Biochemist: The target is an Hpt domain-containing protein from Spirochaetales, possibly just one domain of it: MEKHTLNIENGLEMMGGDSELYCELIEEFLNTGDINIEELTNLAKTNNYEKAASKVHRIKGSSAAIGGERLQEICAQAEAIFRRKTDGDPIILLPEIDKRYKEFVAELKKALEKLK

The starting binder is a nanobody: DVQLQESGGGLVQAGGSLRLSCAASGSISDLWLLGWWRQAPGKEREFVARIFVSGHEALADSVKGRFTISIDSAENTLALQMNRLKPEDTAVYYCFAIDGGFYWGQGTQVTVSS

In silico complex, binder last:
């Protein structure tokens, strides 16, 4: 099944079809949710994996709640590596996280215009 | 998985107050959004209040000025202070939380008699 940058139908369904609540979640994400890739990179380079895992975990959860499937997916992969559940170099994932984050933000802004 | 347990429901006279609490199995500071919904007999569930962990809160128009939502970090609980209760506030109240999934409590009954 294809992963969406923003799955509005799934996000609305999770909110019980309440488009006003869904828009509030989107607005909160946009107001509070900048990813700091430089910070994540520094944490990874200094082996501060636990703190990096916590930061990507929060992004994973908030994106999942509003239908950000592609961002959720890449953040889940990074979190697993930071928590040593999966082998890999998490620094390699950070550019893709940044890309998907920016794509997600653009889709969220479009969705607000349509739903408001 | 986050487990949510409500408490504080009961029977109260119109004009009275109740305080609902919702205990979470994990740290509330790790969640994104918490809130309360209610369902009266024969009706669809209704939004009551929510609070983002960032501190931004909203309440339904029907309860603004009467209800207050808050997070108690020391107790690791979500609270709903309900004042000036009316018979139409009678419902099962459900705690609700969001962190990458949706978590619901089992509900607590609030009955307001006239």
């Amino acid at each position: 099944m294809e992963k969406h940058t923003l799955n509005i139908e799934n996000g609305l369904e999770m909110m019980g079809g309440d488009s006003e609540l869904y828009c509030e979640l989107i607005e909160e994400f946009l107001n509070t949710g900048d990813i700091n890739i430089e910070e994540l990179t520094n944490l990874a380079k200094t082996n501060n994996y636990e703190k990096a895992a916590s930061k990507v975990h929060r992004i994973k959860g908030s994106s999942a709640a509003i239908g950000g499937e592609r961002l959720q997916e890449i953040c889940a992969q990074a979190e697993a590596i930071f928590r040593r559940k999966t082998d890999g170099d998490p620094i390699i994932l950070l550019p893709e996280i940044d890309k998907r984050y920016k794509e997600f933000v653009a889709e969220l802004k479009k969705a607000l215009e349509k739903l408001k | 998985d986050v487990q949510l347990q409500e408490s504080g429901g009961g029977l109260v006279q119109a004009g009275g107050s109740l305080r609902l609490s919702c205990a979470a199995s994990g740290s509330i500071s790790d969640l994104w959004l918490l809130g309360w919904w209610r369902q009266a007999p024969g009706k669809e569930r209704e939004f009551v209040a929510r609070i983002f962990v960032s501190g931004h809160e909203a309440l339904a128009d029907s309860v603004k000025g009467r209800f207050t939502i808050s997070i108690d970090s020391a107790e690791n609980t979500l609270a709903l202070q309900m004042n000036r209760l009316k018979p139409e506030d009678t419902a099962v109240y459900y705690c609700f939380a969001i962190d990458g999934g949706f978590y619901w409590g089992q509900g607590t009954q609030v009955t307001v008699s006239s």

Where do they meet?

Structural biologist: On a mostly helical surface, where the target's hydrophobic Met15, Leu21 and Leu25 lie alongside its polar Glu24, Glu28, His57 and Arg58. Numbering runs sequentially along each chain, with no antibody scheme. Every structure and effect here is predicted, and none is measured.

Biochemist: Take valine in place of the binder's Trp32, a CDR1 residue nestled among target Leu25, Glu28, Phe29, Ser62, Ala65 and Ile66. How well does this variant bind?

Structural biologist: Probably less well than the starting design, which remains the current lead. No reliable binding pose emerges. Valine is presumably too small to span the surface that tryptophan covers.

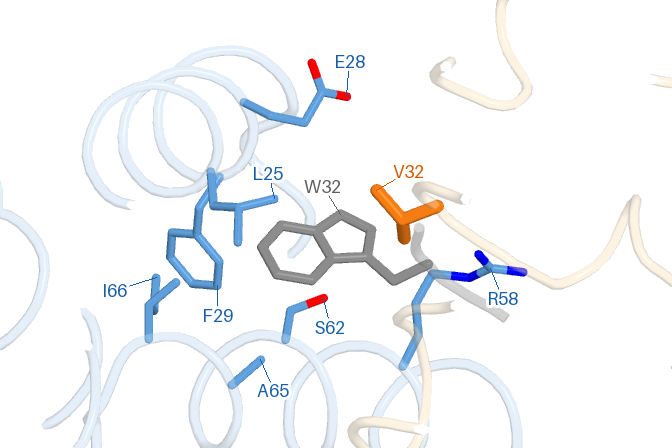
Valine (orange) in place of Trp32 (gray), with target residues including Leu25, Phe29 and Ile66 in blue. Only one of the repeated predictions is pictured each time, with dashes for its possible hydrogen bonds; a bond that most other predictions lack is treated as absent in the text.

Biochemist: Does arginine in place of Gly101, a CDR3 residue with no stable target contact, hurt or help?

Structural biologist: It is predicted to help, and this variant becomes the current lead. The arginine finds no lasting partner either, but binder Gly100 gains a backbone-to-backbone hydrogen bond with target Gly61. Replacing a flexible glycine may favor a loop shape that fits.

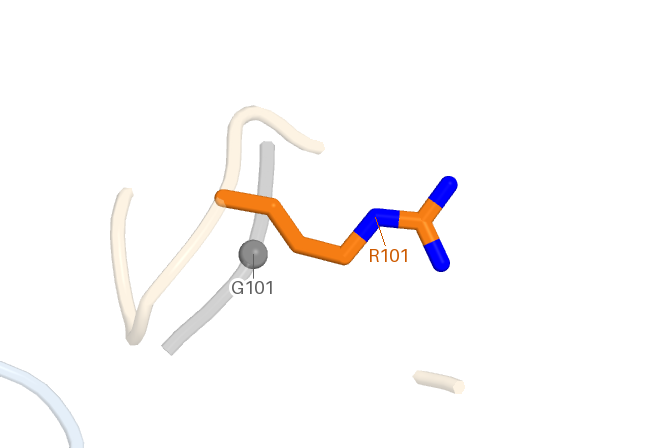
Arginine in place of Gly101, with no target residue near enough to draw.

Biochemist: Is phenylalanine in place of Trp32, on the target patch around Leu25 and Phe29, tolerated without loss of affinity?

Structural biologist: No, predicted affinity falls sharply, so tryptophan stays. The binder cannot be placed with confidence, which suggests that a smaller aromatic ring is not enough.

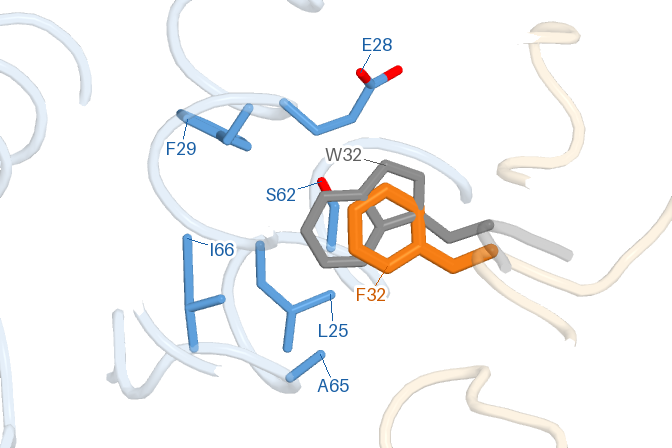
Phenylalanine in place of Trp32, beside target Leu25, Phe29 and Ala65.

Biochemist: In CDR3, Asp99 hydrogen-bonds to target His57. With histidine in place of Asp99, is binding tighter or weaker?

Structural biologist: About equally tight in the prediction, so the edit is not kept. Histidine preserves that bond and rests against target His57 and Gly61, but the added contact brings no evident gain.

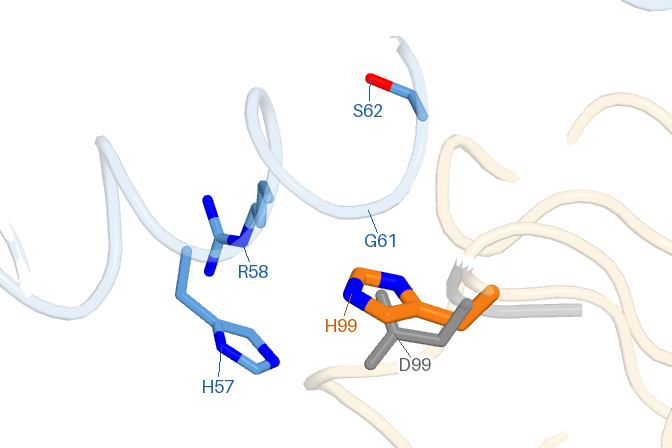
Histidine in place of Asp99, with target His57, Arg58, Gly61 and Ser62.

Biochemist: Does the current lead attach better with valine in place of Trp32, which still covers the target patch around Phe29?

Structural biologist: No, it is expected to attach far less well, and the edit is dropped. Again there is no dependable pose, so binder Arg101 apparently cannot make up for the missing rings.

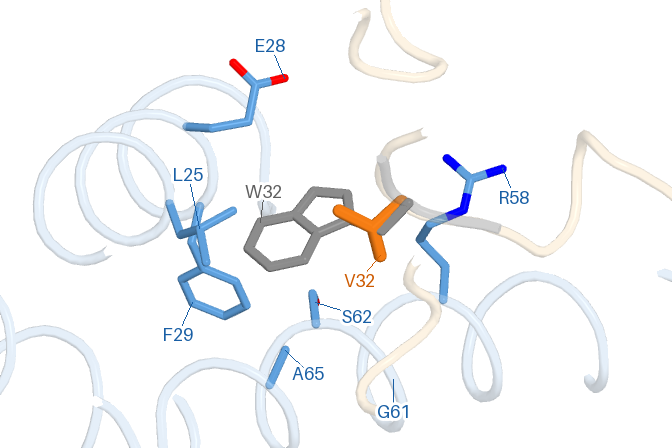
Valine in place of Trp32, laid onto the earlier design's pose near target Leu25, Phe29 and Ala65.

Biochemist: What is the consequence of serine in place of Gly100, the CDR3 residue whose backbone bonds to target Gly61?

Structural biologist: Reduced predicted binding, so glycine stays. Serine only grazes target Lys60, Gly61, Ala64 and Gln72, although binder Phe102 gains contact with target Met14. Having no side chain probably lets glycine approach closely enough for the backbone bond.

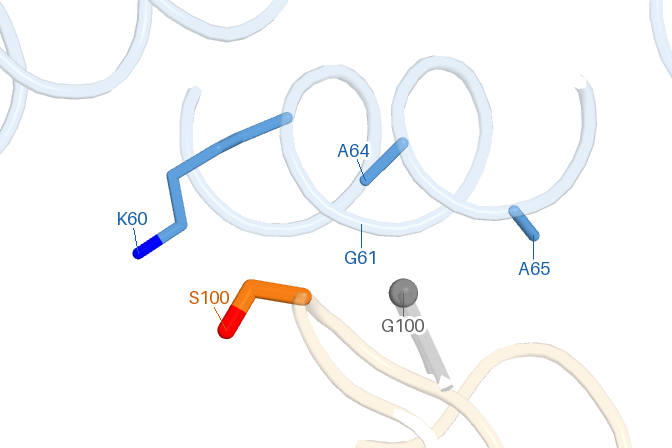
Serine in place of Gly100, with target Lys60, Gly61, Ala64 and Ala65.

Biochemist: Further along CDR3, Phe102 leans on target Met15. How well does the nanobody bind with arginine in place of Phe102?

Structural biologist: Probably better than before, making this the current lead. Arginine lies against target Met14 and Met15 and hydrogen-bonds to the Met14 backbone. Its long stem seems to preserve the greasy contact while its tip adds a polar anchor.

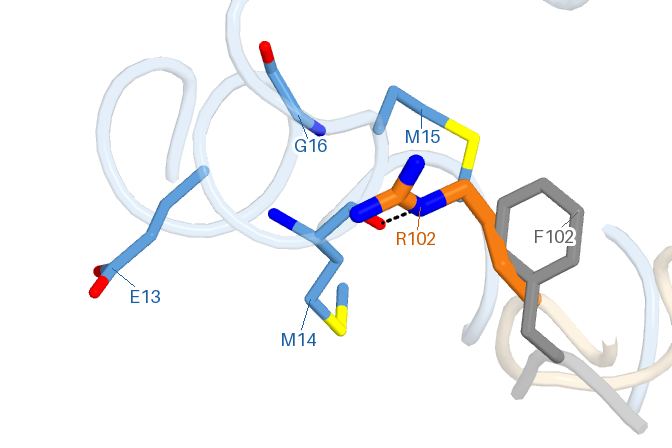
Arginine in place of Phe102, with target Glu13, Met14, Met15 and Gly16.

Biochemist: In this background, does phenylalanine in place of Trp32, against the same target patch, help or hurt?

Structural biologist: It hurts predicted binding badly and is discarded. No convincing pose appears, so even the revised CDR3 seems to depend on tryptophan's broad surface.

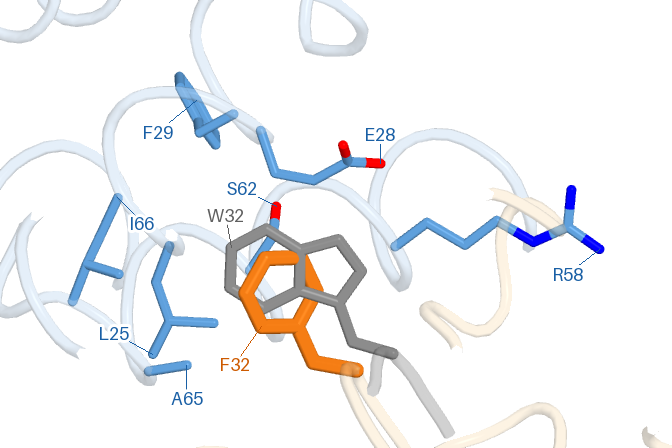
Phenylalanine in place of Trp32, near target Leu25, Phe29 and Ile66.

Biochemist: Binder Asp99 now only brushes target Gly61. Is phenylalanine in place of Asp99 tolerated?

Structural biologist: Yes, and computed affinity even improves, so the edit joins the current lead. The ring settles against target His57, Arg58 and Gly61. A flat side chain plausibly suits the surface left open by that helical glycine.

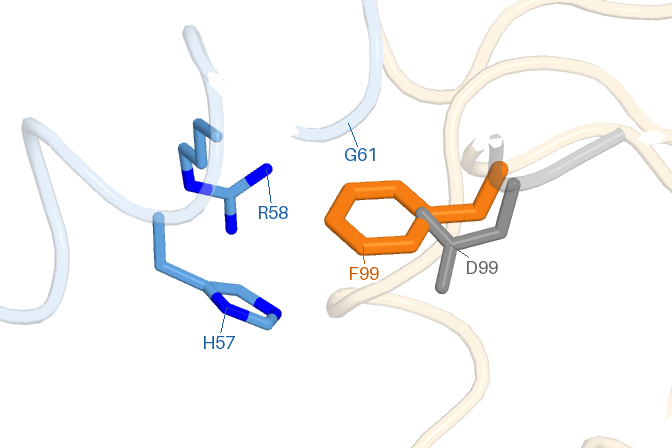
Phenylalanine in place of Asp99, with target His57, Arg58 and Gly61.

Biochemist: In CDR2, Phe52 rests on target Leu25 and Glu28. Does lysine in place of Phe52 make binding more or less avid?

Structural biologist: Far less avid, by the prediction, and phenylalanine stays. The variant has no trustworthy pose. A positive charge might look suited to the nearby glutamate, but it probably cannot replace a ring covering the leucine.

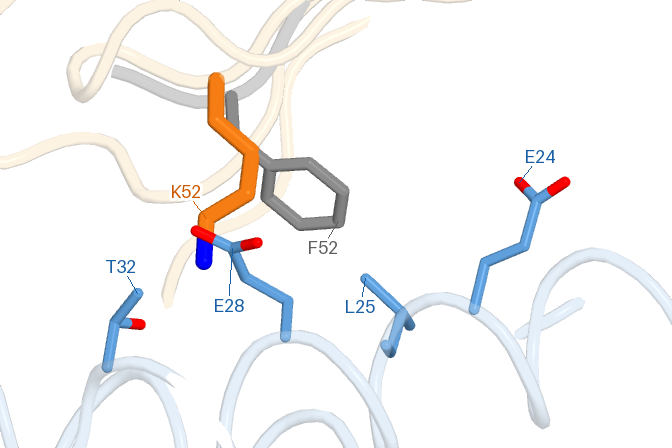
Lysine in place of Phe52, laid onto the earlier design's pose beside target Glu24, Leu25 and Glu28.

Biochemist: The binder's Ala58, also in CDR2, has no consistent target contact. Does arginine in place of Ala58 improve attachment?

Structural biologist: Yes, modelled attachment improves, and this is now the current lead. The binder's new Arg58 lies against target Glu20 and forms a salt bridge with it, while binder Arg50 gains contact with target Leu21. The likely benefit is reaching a charge that alanine cannot.

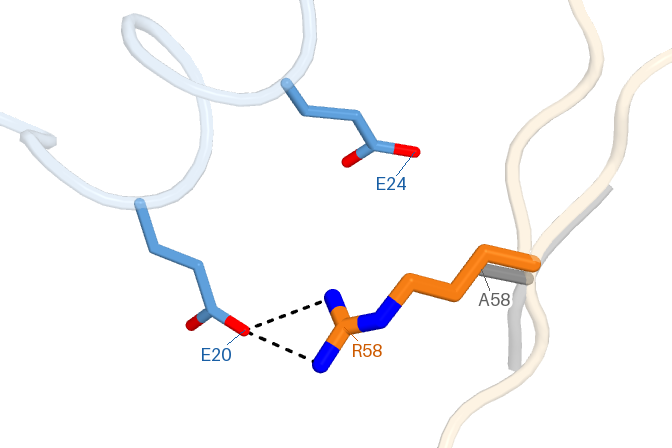
Arginine in place of Ala58, with target Glu20 and Glu24.

Biochemist: What follows from asparagine in place of Phe99, whose ring meets target His57, Arg58 and Gly61?

Structural biologist: Greatly reduced predicted binding, so the current lead stands. Asparagine hardly reaches target His57 and Gly61. Some contacts form elsewhere, but binder Ile98 loses target Leu21 and Leu25, and binder Arg102 loses target Met15. The ring may therefore help seat the rest of CDR3.

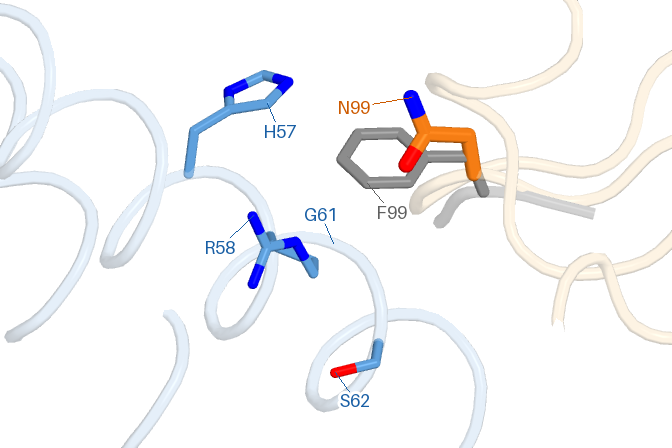
Asparagine in place of Phe99, with target His57, Arg58, Gly61 and Ser62.

Biochemist: How well does it bind with proline in place of the binder's Arg58, the salt-bridge partner of target Glu20?

Structural biologist: Probably much less well, so arginine is retained. Proline merely skims target Glu24, and binder Arg102 shifts its hydrogen bond from the backbone of target Met14 to that of Met15. Besides removing the salt bridge, proline may distort the binder's backbone.

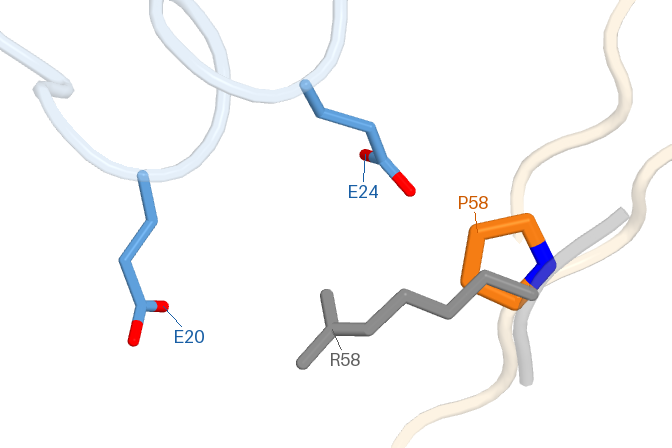
Proline in place of binder Arg58, with target Glu20 and Glu24.

Biochemist: Arg50 in CDR2 touches target Leu21 and forms a salt bridge with target Glu24. Does lysine in place of Arg50 hurt or help?

Structural biologist: Neither, as predicted, and the current lead keeps arginine. Lysine holds the salt bridge without the leucine contact, while binder Leu33 loses target Leu25 and binder Phe52 loses target Glu24. The charge seems to be what matters most here.

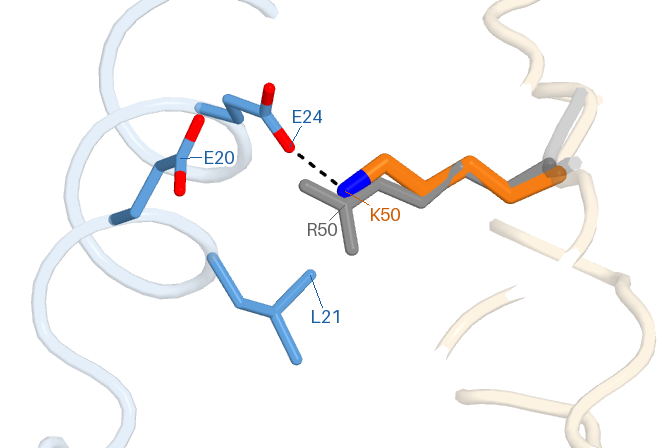
Lysine in place of Arg50, with target Glu20, Leu21 and Glu24.

Biochemist: Consider aspartate in place of Phe99, restoring the original residue where the ring contacts target His57, Arg58 and Gly61. Is affinity preserved?

Structural biologist: No, the computed loss is large, and phenylalanine stays. Aspartate makes only glancing contact with target Gly61 and Ser62. Binder Arg102 gains contacts with target Glu13 and Met14, but binder Ile98 leaves both target leucines and binder Gly100 loses its backbone bond. That again suggests the ring supports its neighbors.

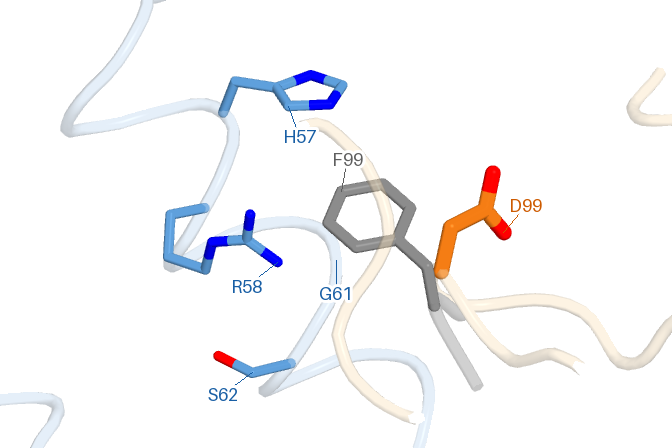
Aspartate in place of Phe99, with target His57, Arg58, Gly61 and Ser62.

Biochemist: With histidine in place of Phe99, against those same three target residues, is binding stronger or weaker?

Structural biologist: It is predicted to be weaker, so the edit is left out. Histidine contacts target His57 and Gly61 and hydrogen-bonds to the former, but misses target Arg58. Binder Ser29 also loses its bond to that arginine, and binder Leu33 loses target Leu25. A smaller, polar ring seems only a partial substitute.

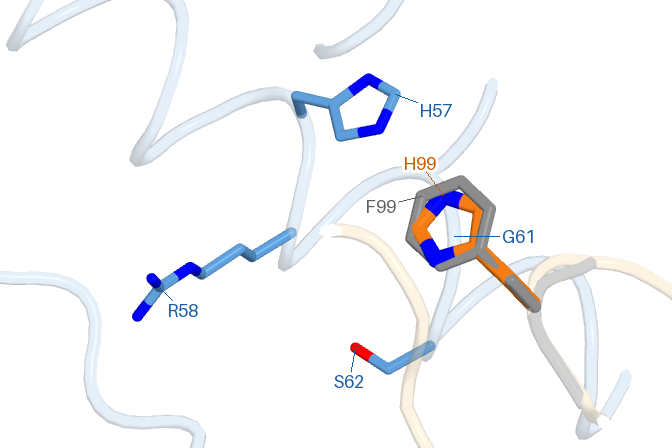
Histidine in place of Phe99, with target His57, Arg58, Gly61 and Ser62.

Biochemist: Does the binder attach better with valine in place of Arg50, which touches target Leu21 and pairs with target Glu24?

Structural biologist: No, it is expected to attach far less well, and arginine stays. Valine keeps the leucine contact but forms no salt bridge. Despite gains elsewhere, such as binder Phe47 meeting target Leu21, binder Ile98 loses both target leucines. Since lysine is tolerated, the missing charge is the likeliest cause.

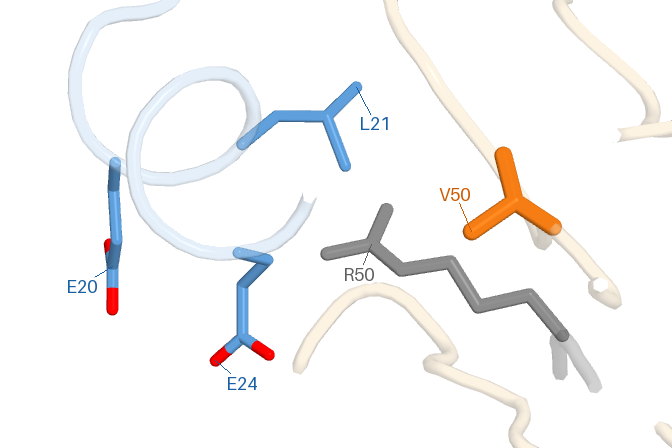
Valine in place of Arg50, with target Glu20, Leu21 and Glu24.

Biochemist: Which design is best overall?

Structural biologist: The one with arginine in place of Ala58, Gly101 and Phe102, and phenylalanine in place of Asp99. It is predicted to bind far better than the start, with a confidently modelled interface. Its sequence is: DVQLQESGGGLVQAGGSLRLSCAASGSISDLWLLGWWRQAPGKEREFVARIFVSGHERLADSVKGRFTISIDSAENTLALQMNRLKPEDTAVYYCFAIFGRRYWGQGTQVTVSS

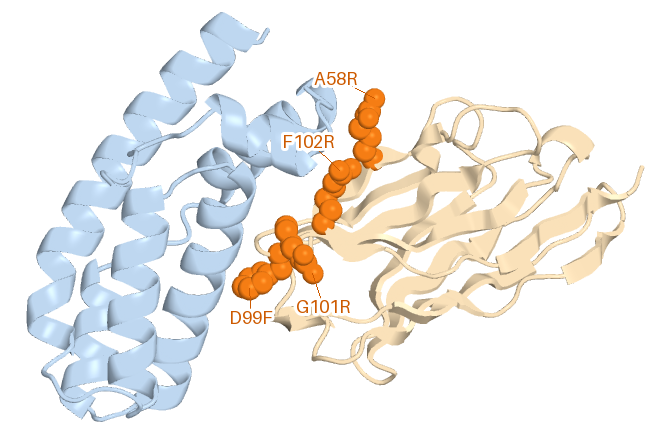
The final complex, with the target pale blue, the binder pale orange and the side chains that differ from the start as orange spheres.

Biochemist: So what does this target want from a binder?

Structural biologist: The predictions favor an aromatic core, with binder Trp32 over the target patch around Leu25 and Phe29, binder Phe52 on target Leu25 and Glu28, and binder Phe99 against target His57, Arg58 and Gly61. Around it they favor positive side chains: arginine or lysine at binder position 50 for target Glu24, arginine at 58 for target Glu20, and arginine at 102 for target Met14 and Met15. In CDR3, they prefer glycine at 100 for its backbone bond and arginine at 101, probably for loop shape.

They argue against shrinking binder Trp32, putting polar residues at 52 or 99, adding even serine's side chain at 100, placing proline at 58, or removing the positive charge at 50.